Residue replacements in a minibinder against a DUF35 domain-containing protein

The target, a DUF35 domain-containing protein from Pseudomonadota: MSSVQTEIPLDPNSRPHWEAATRGVLLVQRCTDCGTHRFPAAWQCAHCHGRNAEWVALSGLGRIESFCTFHKAYWPSVRDQLPYTVVQVMLDEGVRYMSSMAGNPGPQMQIGLRVRAWFDPVSPTLTLIRFAPADAPAPRS

The starting minibinder, 88 residues long: GEEDEEVEAFLSSLVRLAQLIFGFAAAKKLVKKKSKKERRKMYRALKRLVKKYGLAELSDMSPALALHAFLALDAGDDPEEGFELQFQ

The two are predicted to dock like this:
Amino acid sequence: MSSVQTEIPLDPNSRPHWEAATRGVLLVQRCTDCGTHRFPAAWQCAHCHGRNAEWVALSGLGRIESFCTFHKAYWPSVRDQLPYTVVQVMLDEGVRYMSSMAGNPGPQMQIGLRVRAWFDPVSPTLTLIRFAPADAPAPRS
Amino acid sequence: GEEDEEVEAFLSSLVRLAQLIFGFAAAKKLVKKKSKKERRKMYRALKRLVKKYGLAELSDMSPALALHAFLALDAGDDPEEGFELQFQ
Repeated sequence: MSSVQTEIPLDPNSRPHWEAATRGVLLVQRCTDCGTHRFPAAWQCAHCHGRNAEWVALSGLGRIESFCTFHKAYWPSVRDQLPYTVVQVMLDEGVRYMSSMAGNPGPQMQIGLRVRAWFDPVSPTLTLIRFAPADAPAPRS
Repeated sequence: GEEDEEVEAFLSSLVRLAQLIFGFAAAKKLVKKKSKKERRKMYRALKRLVKKYGLAELSDMSPALALHAFLALDAGDDPEEGFELQFQ
């Protein structure tokens, strides 16, 4: 009975993002009036107030702006994965993205660390976009 | 009131964050009901933590720290323990 149920995200306006993630693409909105990228989807640009946007694929590259490494598991699914690191990434295209490191980054973990997106298919209908140091192979799950 | 709307907006943002990081199962735990009084108490504890870190508002707190602090408070743990933090 437990279903992943919803493969449908809480914000339906972001459906293109989640669909693209299953294809290994980091897709976000870009304002067509001023060029500002944004995520999650919004009906109006916060920068120029324009209402026109398109979905564009980003490189997946960025830098760590902040992180928090958890040493306690508040979900059973992460108990065997401690410590795990939640990150705020400034993507090269100028949009912030929150996620986690794929695996344990070890002593490389620091503000400014160069990272790349790593697509983690956690269920048949959901892929999460995690990050790994740009100069290292993605860890095995 | 206005505080209730702020609490609900903040919790919604944490649920979306949990979905990005942990997937739907984790986000489902965050929507588990708490009384209105309990939610306000947790929200106010988070606001005091914001001031302790020298920040002006809850939205200035690192989202990762906010998520950790919320989870710790929900579990009855000390929100200043069990993590390592670095931000600008």

The site was largely hydrophobic. Binder helix 1 lay across target Leu10, Trp18, Phe39 and Met98, while helix 4 covered target Phe70, Tyr74 and Trp75. The binder's C-terminal tail ran along a strand edge, making backbone hydrogen bonds with target Phe67, Thr69 and His71.

All structures and binding effects here were inferred by computation, not observed. Each candidate was made from, and compared with, the best design so far, called the baseline. Residues belong to the binder unless marked as the target's.

1. The binder with Ile21Val and Asp60Pro was predicted to be a hit comparable to the baseline, so neither replacement was kept. The shorter Val21 lost target Val86 but retained target Ser99 and its backbone hydrogen bond to target Arg130. Pro60 reached target Gln88, whereas the aspartate had no regular partner. Gains and losses may have cancelled.

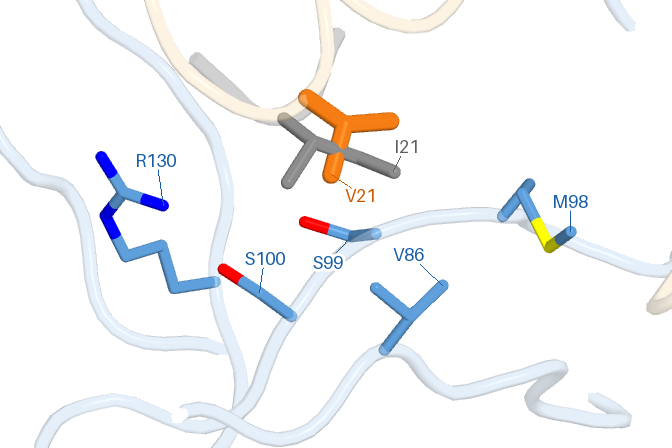
Ile21Val beside target Val86, Ser99 and Arg130, with the old side chain gray, the new one orange and target residues blue. Dashes in these pictures mark polar contacts in a single prediction; a bond that most other predictions lack is treated as absent in the text.

2. With Gly23Ala, Ser62Thr, Phe83Tyr and Gln86His introduced, predicted affinity fell sharply. In the baseline, Phe83 rested on target Cys68 and Gln86 paired with the backbone of target Phe67, while Gly23 and Ser62 only grazed the surface. This candidate could not be placed reliably on the target, leaving no new contacts to explain the loss.

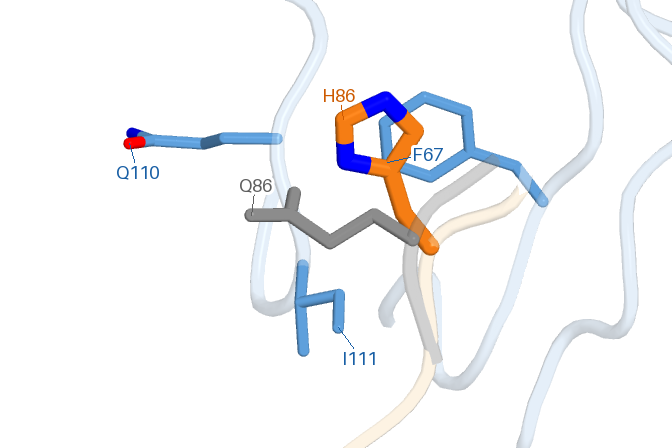
Gln86His with target Phe67, Gln110 and Ile111.

3. Phe24Pro, Ala26His and Glu84Asp rendered the binder more potent in the prediction. Pro24 settled against target Glu7, Pro9 and Leu126, where phenylalanine had made little contact. His26 stayed on target Trp75 and added a hydrogen bond to target Ser77, which alanine's methyl could not offer. Asp84 kept its backbone pairing and hydrogen-bonded to target His71. Any of these could have helped, and all three entered the baseline.

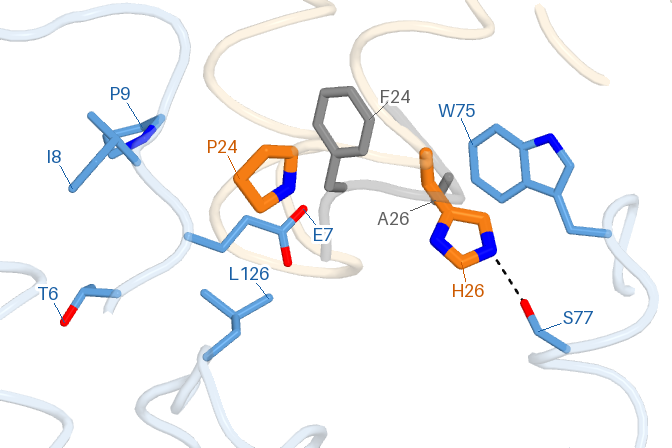
Phe24Pro and Ala26His with target Glu7, Pro9, Trp75, Ser77 and Leu126.

4. The Leu71Phe, Asp77Pro and Leu85Phe variant was expected to bind far less avidly than the baseline. Both phenylalanines kept the leucines' partners, but Pro77 gave up a salt bridge to target Lys72 and a hydrogen bond to target Tyr74. Glu81 lost its bridge to the same lysine. These polar losses plausibly contributed, though the added bulk may also have mattered.

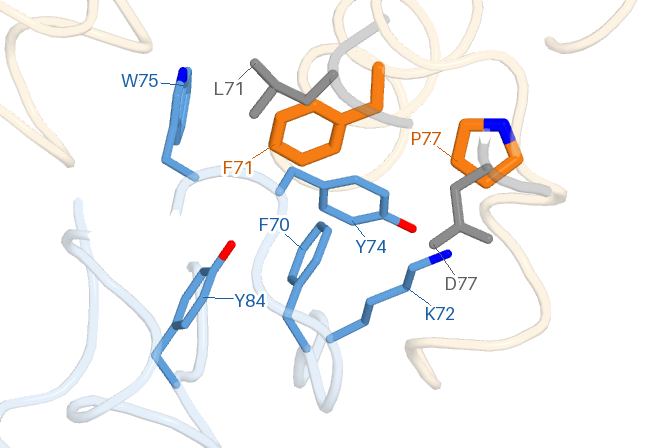
Leu71Phe and Asp77Pro with target Lys72, Tyr74 and Trp75.

5. Following Ala64Ile, Gly82Gln and Gln86Trp, computed affinity decreased. Ile64 spread toward target Gln88 and Met98 but left target Phe70. Positions 82 and 86 lost their backbone hydrogen bonds to target His71 and Phe67, suggesting that the tail had loosened from the strand edge.

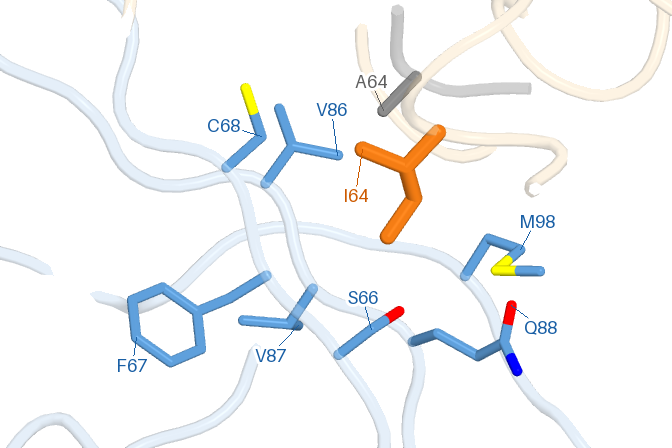
Ala64Ile with target Val86, Val87, Gln88 and Met98.

6. The binder with Gln19Glu, His26Pro and Gln86Arg was modelled as a hit comparable to the baseline, which stood. Glu19 still hydrogen-bonded to the backbone of target Leu10, and Arg86 preserved the pairing with target Phe67, a main-chain interaction. Pro26 remained on target Trp75 but lost the bond to target Ser77, at no evident net cost.

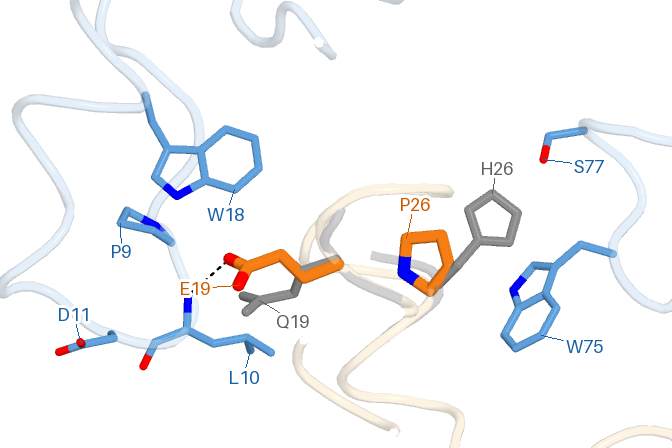
Gln19Glu and His26Pro with target Leu10, Trp18, Trp75 and Ser77.

7. With Ile21Val and Lys28Arg introduced, predicted affinity rose, and both were carried forward. Val21 kept the isoleucine's contacts. Lys28 had simply leaned on target Leu10, whereas Arg28 also hydrogen-bonded to the backbone of target Ile8 and Pro9. A guanidinium suits exposed loop carbonyls, and since Ile21Val had appeared in a neutral candidate, arginine was the likelier contributor.

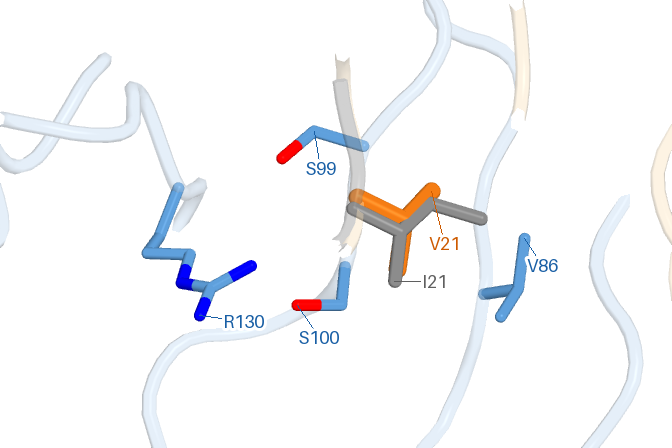
Ile21Val with target Val86, Ser99, Ser100 and Arg130.

8. The Leu20Tyr and Phe22Ile variant was expected to bind about as well as the baseline and was not kept. Tyr20 held target Trp18 and Phe39, exchanging target Tyr97 and Met98 for target His17 and a backbone hydrogen bond to target Ser99. The smaller Ile22 retained target Trp75 but lost target Val78 and Tyr84. New contacts along helix 1 may have compensated.

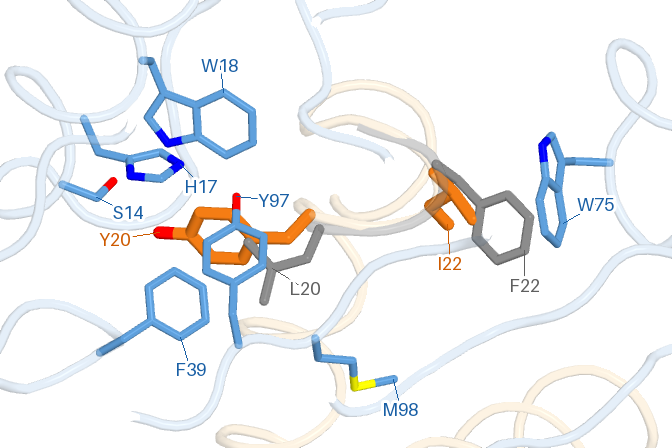
Leu20Tyr and Phe22Ile with target His17, Trp18, Phe39 and Trp75.

9. Arg16Phe, Leu17Ala, Ala25Lys and Phe87His together made a binder predicted to be more potent, and it became the baseline. Arg16 had only brushed target Leu10, while Phe16 lay against target Asp11, Phe39 and Pro40, the latter two being natural partners for an aromatic ring. Ala17 still reached target Met98, Lys25 closed on target Glu7, and His87 stayed peripheral. Gln88 also gained a hydrogen bond to the backbone of target Phe67. Phe16 offered an attractive explanation but was not tested alone.

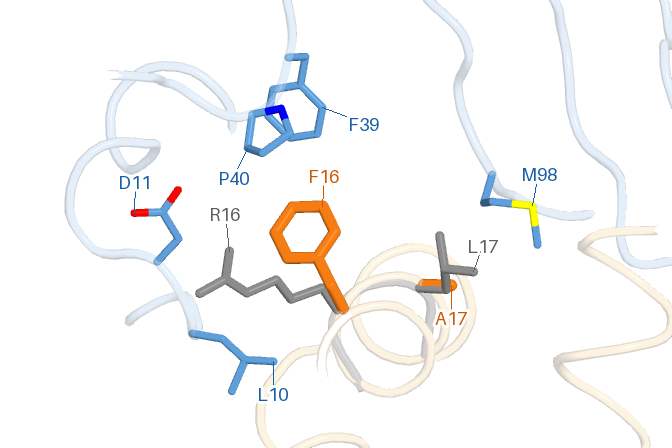
Arg16Phe and Leu17Ala with target Asp11, Phe39, Pro40 and Met98.

10. Computed affinity was maintained following Gln19Glu and Gly82Asp, leaving the baseline unchanged. Glu19 lost target Pro9 but again kept the bond to target Leu10. Asp82 preserved glycine's backbone pairing with target His71 and added packing against target His71 and Lys72, without apparent net benefit.

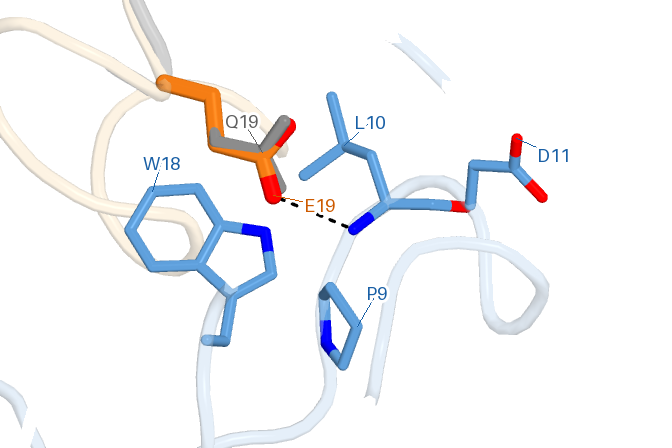
Gln19Glu with target Pro9, Leu10 and Trp18.

11. The binder with Pro63Leu, His68Ile and Gln86Arg was predicted to be a much weaker hit than the baseline. Pro63 had fitted against target Gln88 and Met98, but leucine only skimmed the methionine. Ile68 kept target Phe70 and added target Cys68, and Arg86 paired with target Phe67. Since Gln86Arg had been tolerated earlier, suspicion fell on the helix 4 replacements.

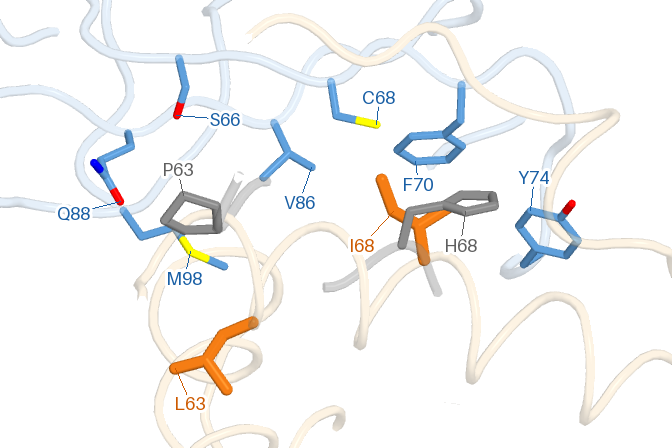
His68Ile and Pro63Leu with target Cys68, Phe70, Gln88 and Met98.

12. With Leu14Val, Pro63Ile, His68Gln and Leu85Ile introduced, modelled affinity fell steeply. Position 14 stayed off the interface, Ile85 kept target Cys68, and Gln68 touched target Cys68 as well as target Phe70. However, position 63 again lost target Gln88, and Ala64 came away from target Cys68 and Val86. Helix 4 may have seated less well, though positions 63 and 68 could not be separated.

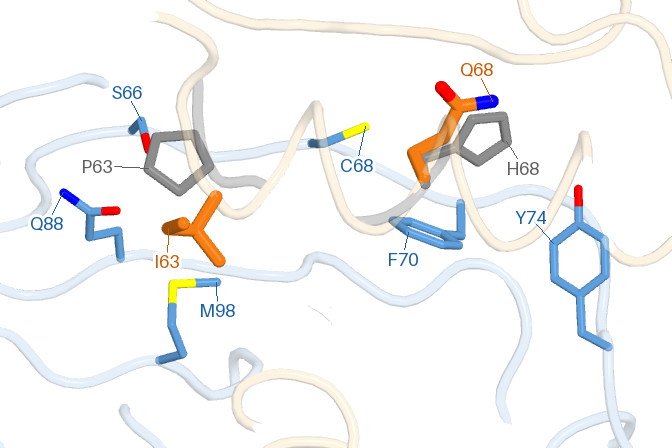
His68Gln and Pro63Ile with target Cys68, Phe70, Gln88 and Met98.

13. His26Ala, Ala64Glu, Asp84Gln and Gln86Arg rendered the binder less potent in the prediction. Glu64 gained hydrogen bonds to target Ser66 and Phe67, but tail residues 82 to 86 lost their hold, and Ala26 could not bond to target Ser77. As in candidate 5, a larger residue at 64 accompanied a loosened tail, perhaps through crowding, although the tail itself had also changed both times.

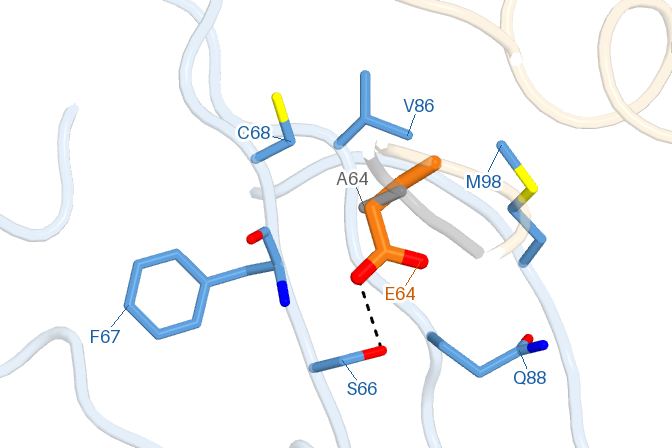
Ala64Glu with target Ser66, Phe67, Cys68 and Val86.

14. The Asp60Pro and Leu71Met variant was expected to bind less avidly than the baseline. Neither residue at 60 engaged the target. Met71 kept target Tyr74 and Trp75 but lost target Phe70, and Gln88 let go of target Phe67. The contacts did not establish whether one replacement or the pair was responsible.

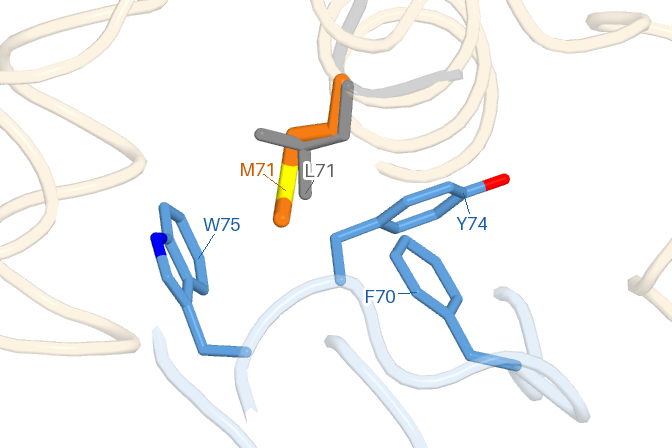
Leu71Met with target Phe70, Tyr74 and Trp75.

15. Following Leu20Gln, Arg28Ala and Leu71Met, computed affinity decreased. Gln20 found a hydrogen bond to the backbone of target Met98, but put a polar amide among target Trp18, Phe39 and Tyr97, where shedding water was probably costly. Ala28 forfeited arginine's bonds to the target's N-terminal loop, another plausible cost, and Met71 again missed target Phe70.

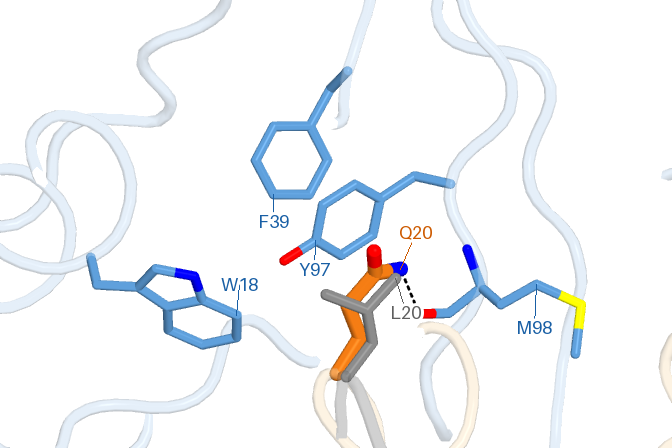
Leu20Gln with target Trp18, Phe39, Tyr97 and Met98.

16. The binder with Arg28Lys and Leu71Ser was modelled as a far weaker hit than the baseline. Lysine preserved the charge and the contact with target Leu10, but not the hydrogen bonds to target Ile8 and Pro9. Small, polar Ser71 reached target Tyr74 but lost target Phe70 and Trp75. Both the loop and the aromatic patch were probably held less well.

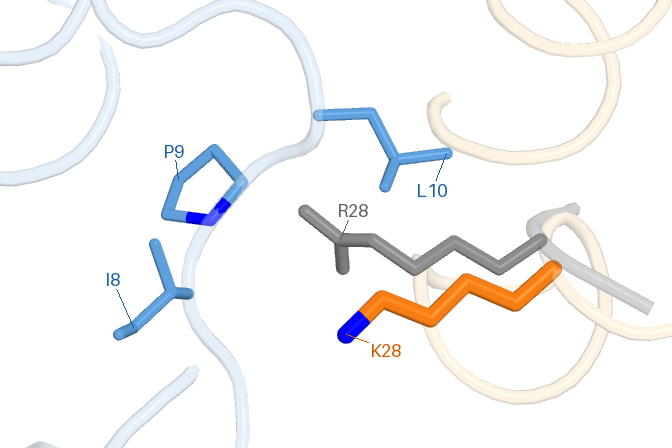
Arg28Lys with target Ile8, Pro9 and Leu10.

17. With Phe22Trp, Arg28Tyr, Ala75Leu and Leu85Ile introduced, predicted affinity dropped markedly. Trp22, despite its size, lost target Val78. Tyr28 lay against target Gln5 and Leu10 without arginine's hydrogen bonds. Leu75 and Ile85 kept their predecessors' partners, while Gln88 left target Phe67. Extra hydrophobic bulk apparently did not make up for these losses.

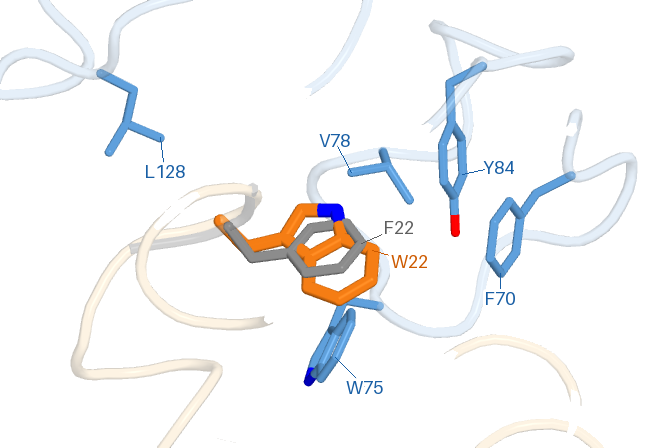
Phe22Trp with target Trp75, Val78 and Tyr84.

18. Ala56Lys and Leu71Met left the binder about equally potent in the prediction, and the baseline stood. Position 56 remained away from the target. Met71 once more lost target Phe70 while holding target Tyr74 and Trp75, so that loss alone was unlikely to explain candidates 14 and 15.

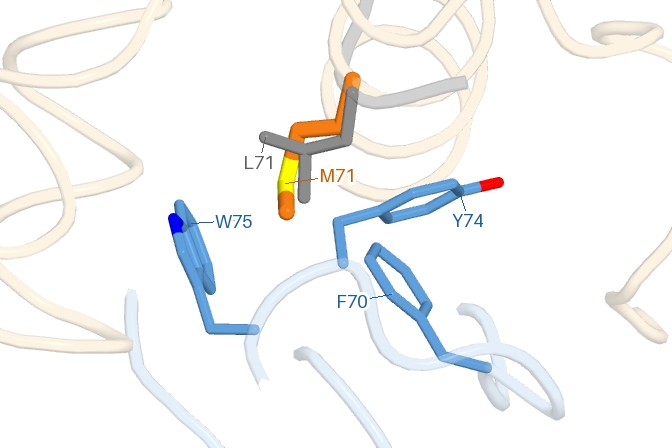
Leu71Met beside target Phe70, Tyr74 and Trp75.

19. The Leu30Gly and Gln86Ala variant was expected to bind far less avidly than the baseline. Ala86 still touched target Phe67, but Gly30 lost the leucine's packing against target Trp75. Gln19 and Pro24 also shed contacts, hinting that a flexible glycine had unsettled the neighbouring helices, though its effect was not isolated.

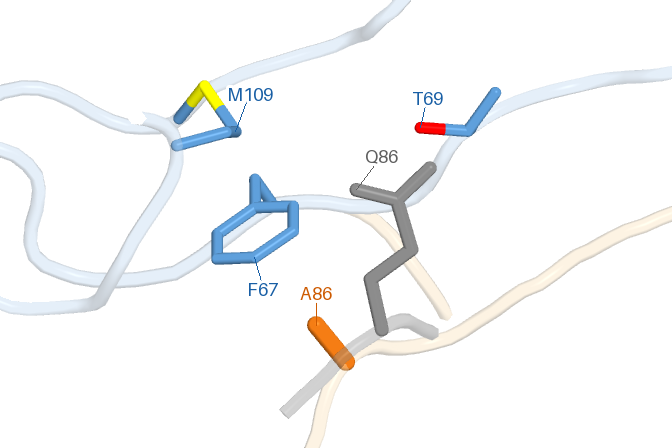
Gln86Ala with target Phe67, Thr69 and Met109.

The best design overall was candidate 9, which also carried the replacements from candidates 3 and 7. Its interface was modelled with confidence, and it was predicted to bind far better than the starting design.

Its sequence: GEEDEEVEAFLSSLVFAAQLVFGPKHARKLVKKKSKKERRKMYRALKRLVKKYGLAELSDMSPALALHAFLALDAGDDPEEGFDLQHQ

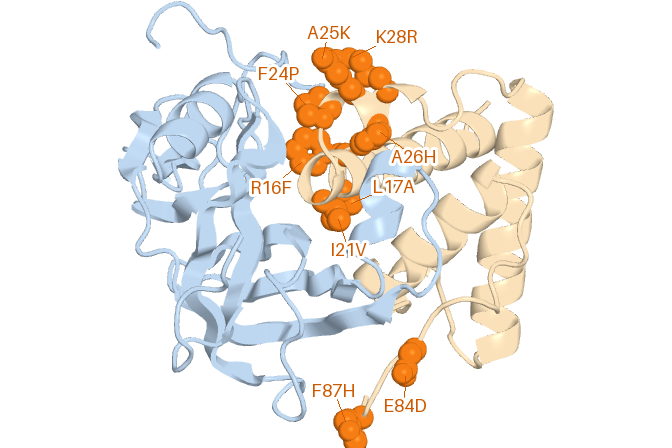
The whole final complex, with the target pale blue, the binder pale orange and side chains that differ from the start as orange spheres.

For this target, the predictions favored a hydrophobic face on helix 1: Phe16 against target Phe39 and Pro40, leucine or perhaps tyrosine at 20 beside target Trp18, Val21 on target Val86, and Phe22 against target Trp75, Val78 and Tyr84. At the target's N-terminal loop they favored Pro24 and backbone hydrogen bonds from Arg28 and Gln19, with glutamate tolerated at 19. Target Trp75 was best surrounded by His26, Leu30 and a sizeable nonpolar residue at 71, preferably leucine. Helix 4 did best with compact Pro63 and Ala64 alongside His68, and the tail with its backbone paired to target Phe67, Thr69 and His71.

The predictions disfavored candidates that removed Arg28, put glutamine at 20, serine at 71, glycine at 30 or proline at 77, enlarged Ala64, replaced Pro63 and His68 together, or unpaired the tail. Because every candidate combined replacements, each of these preferences remained an inference.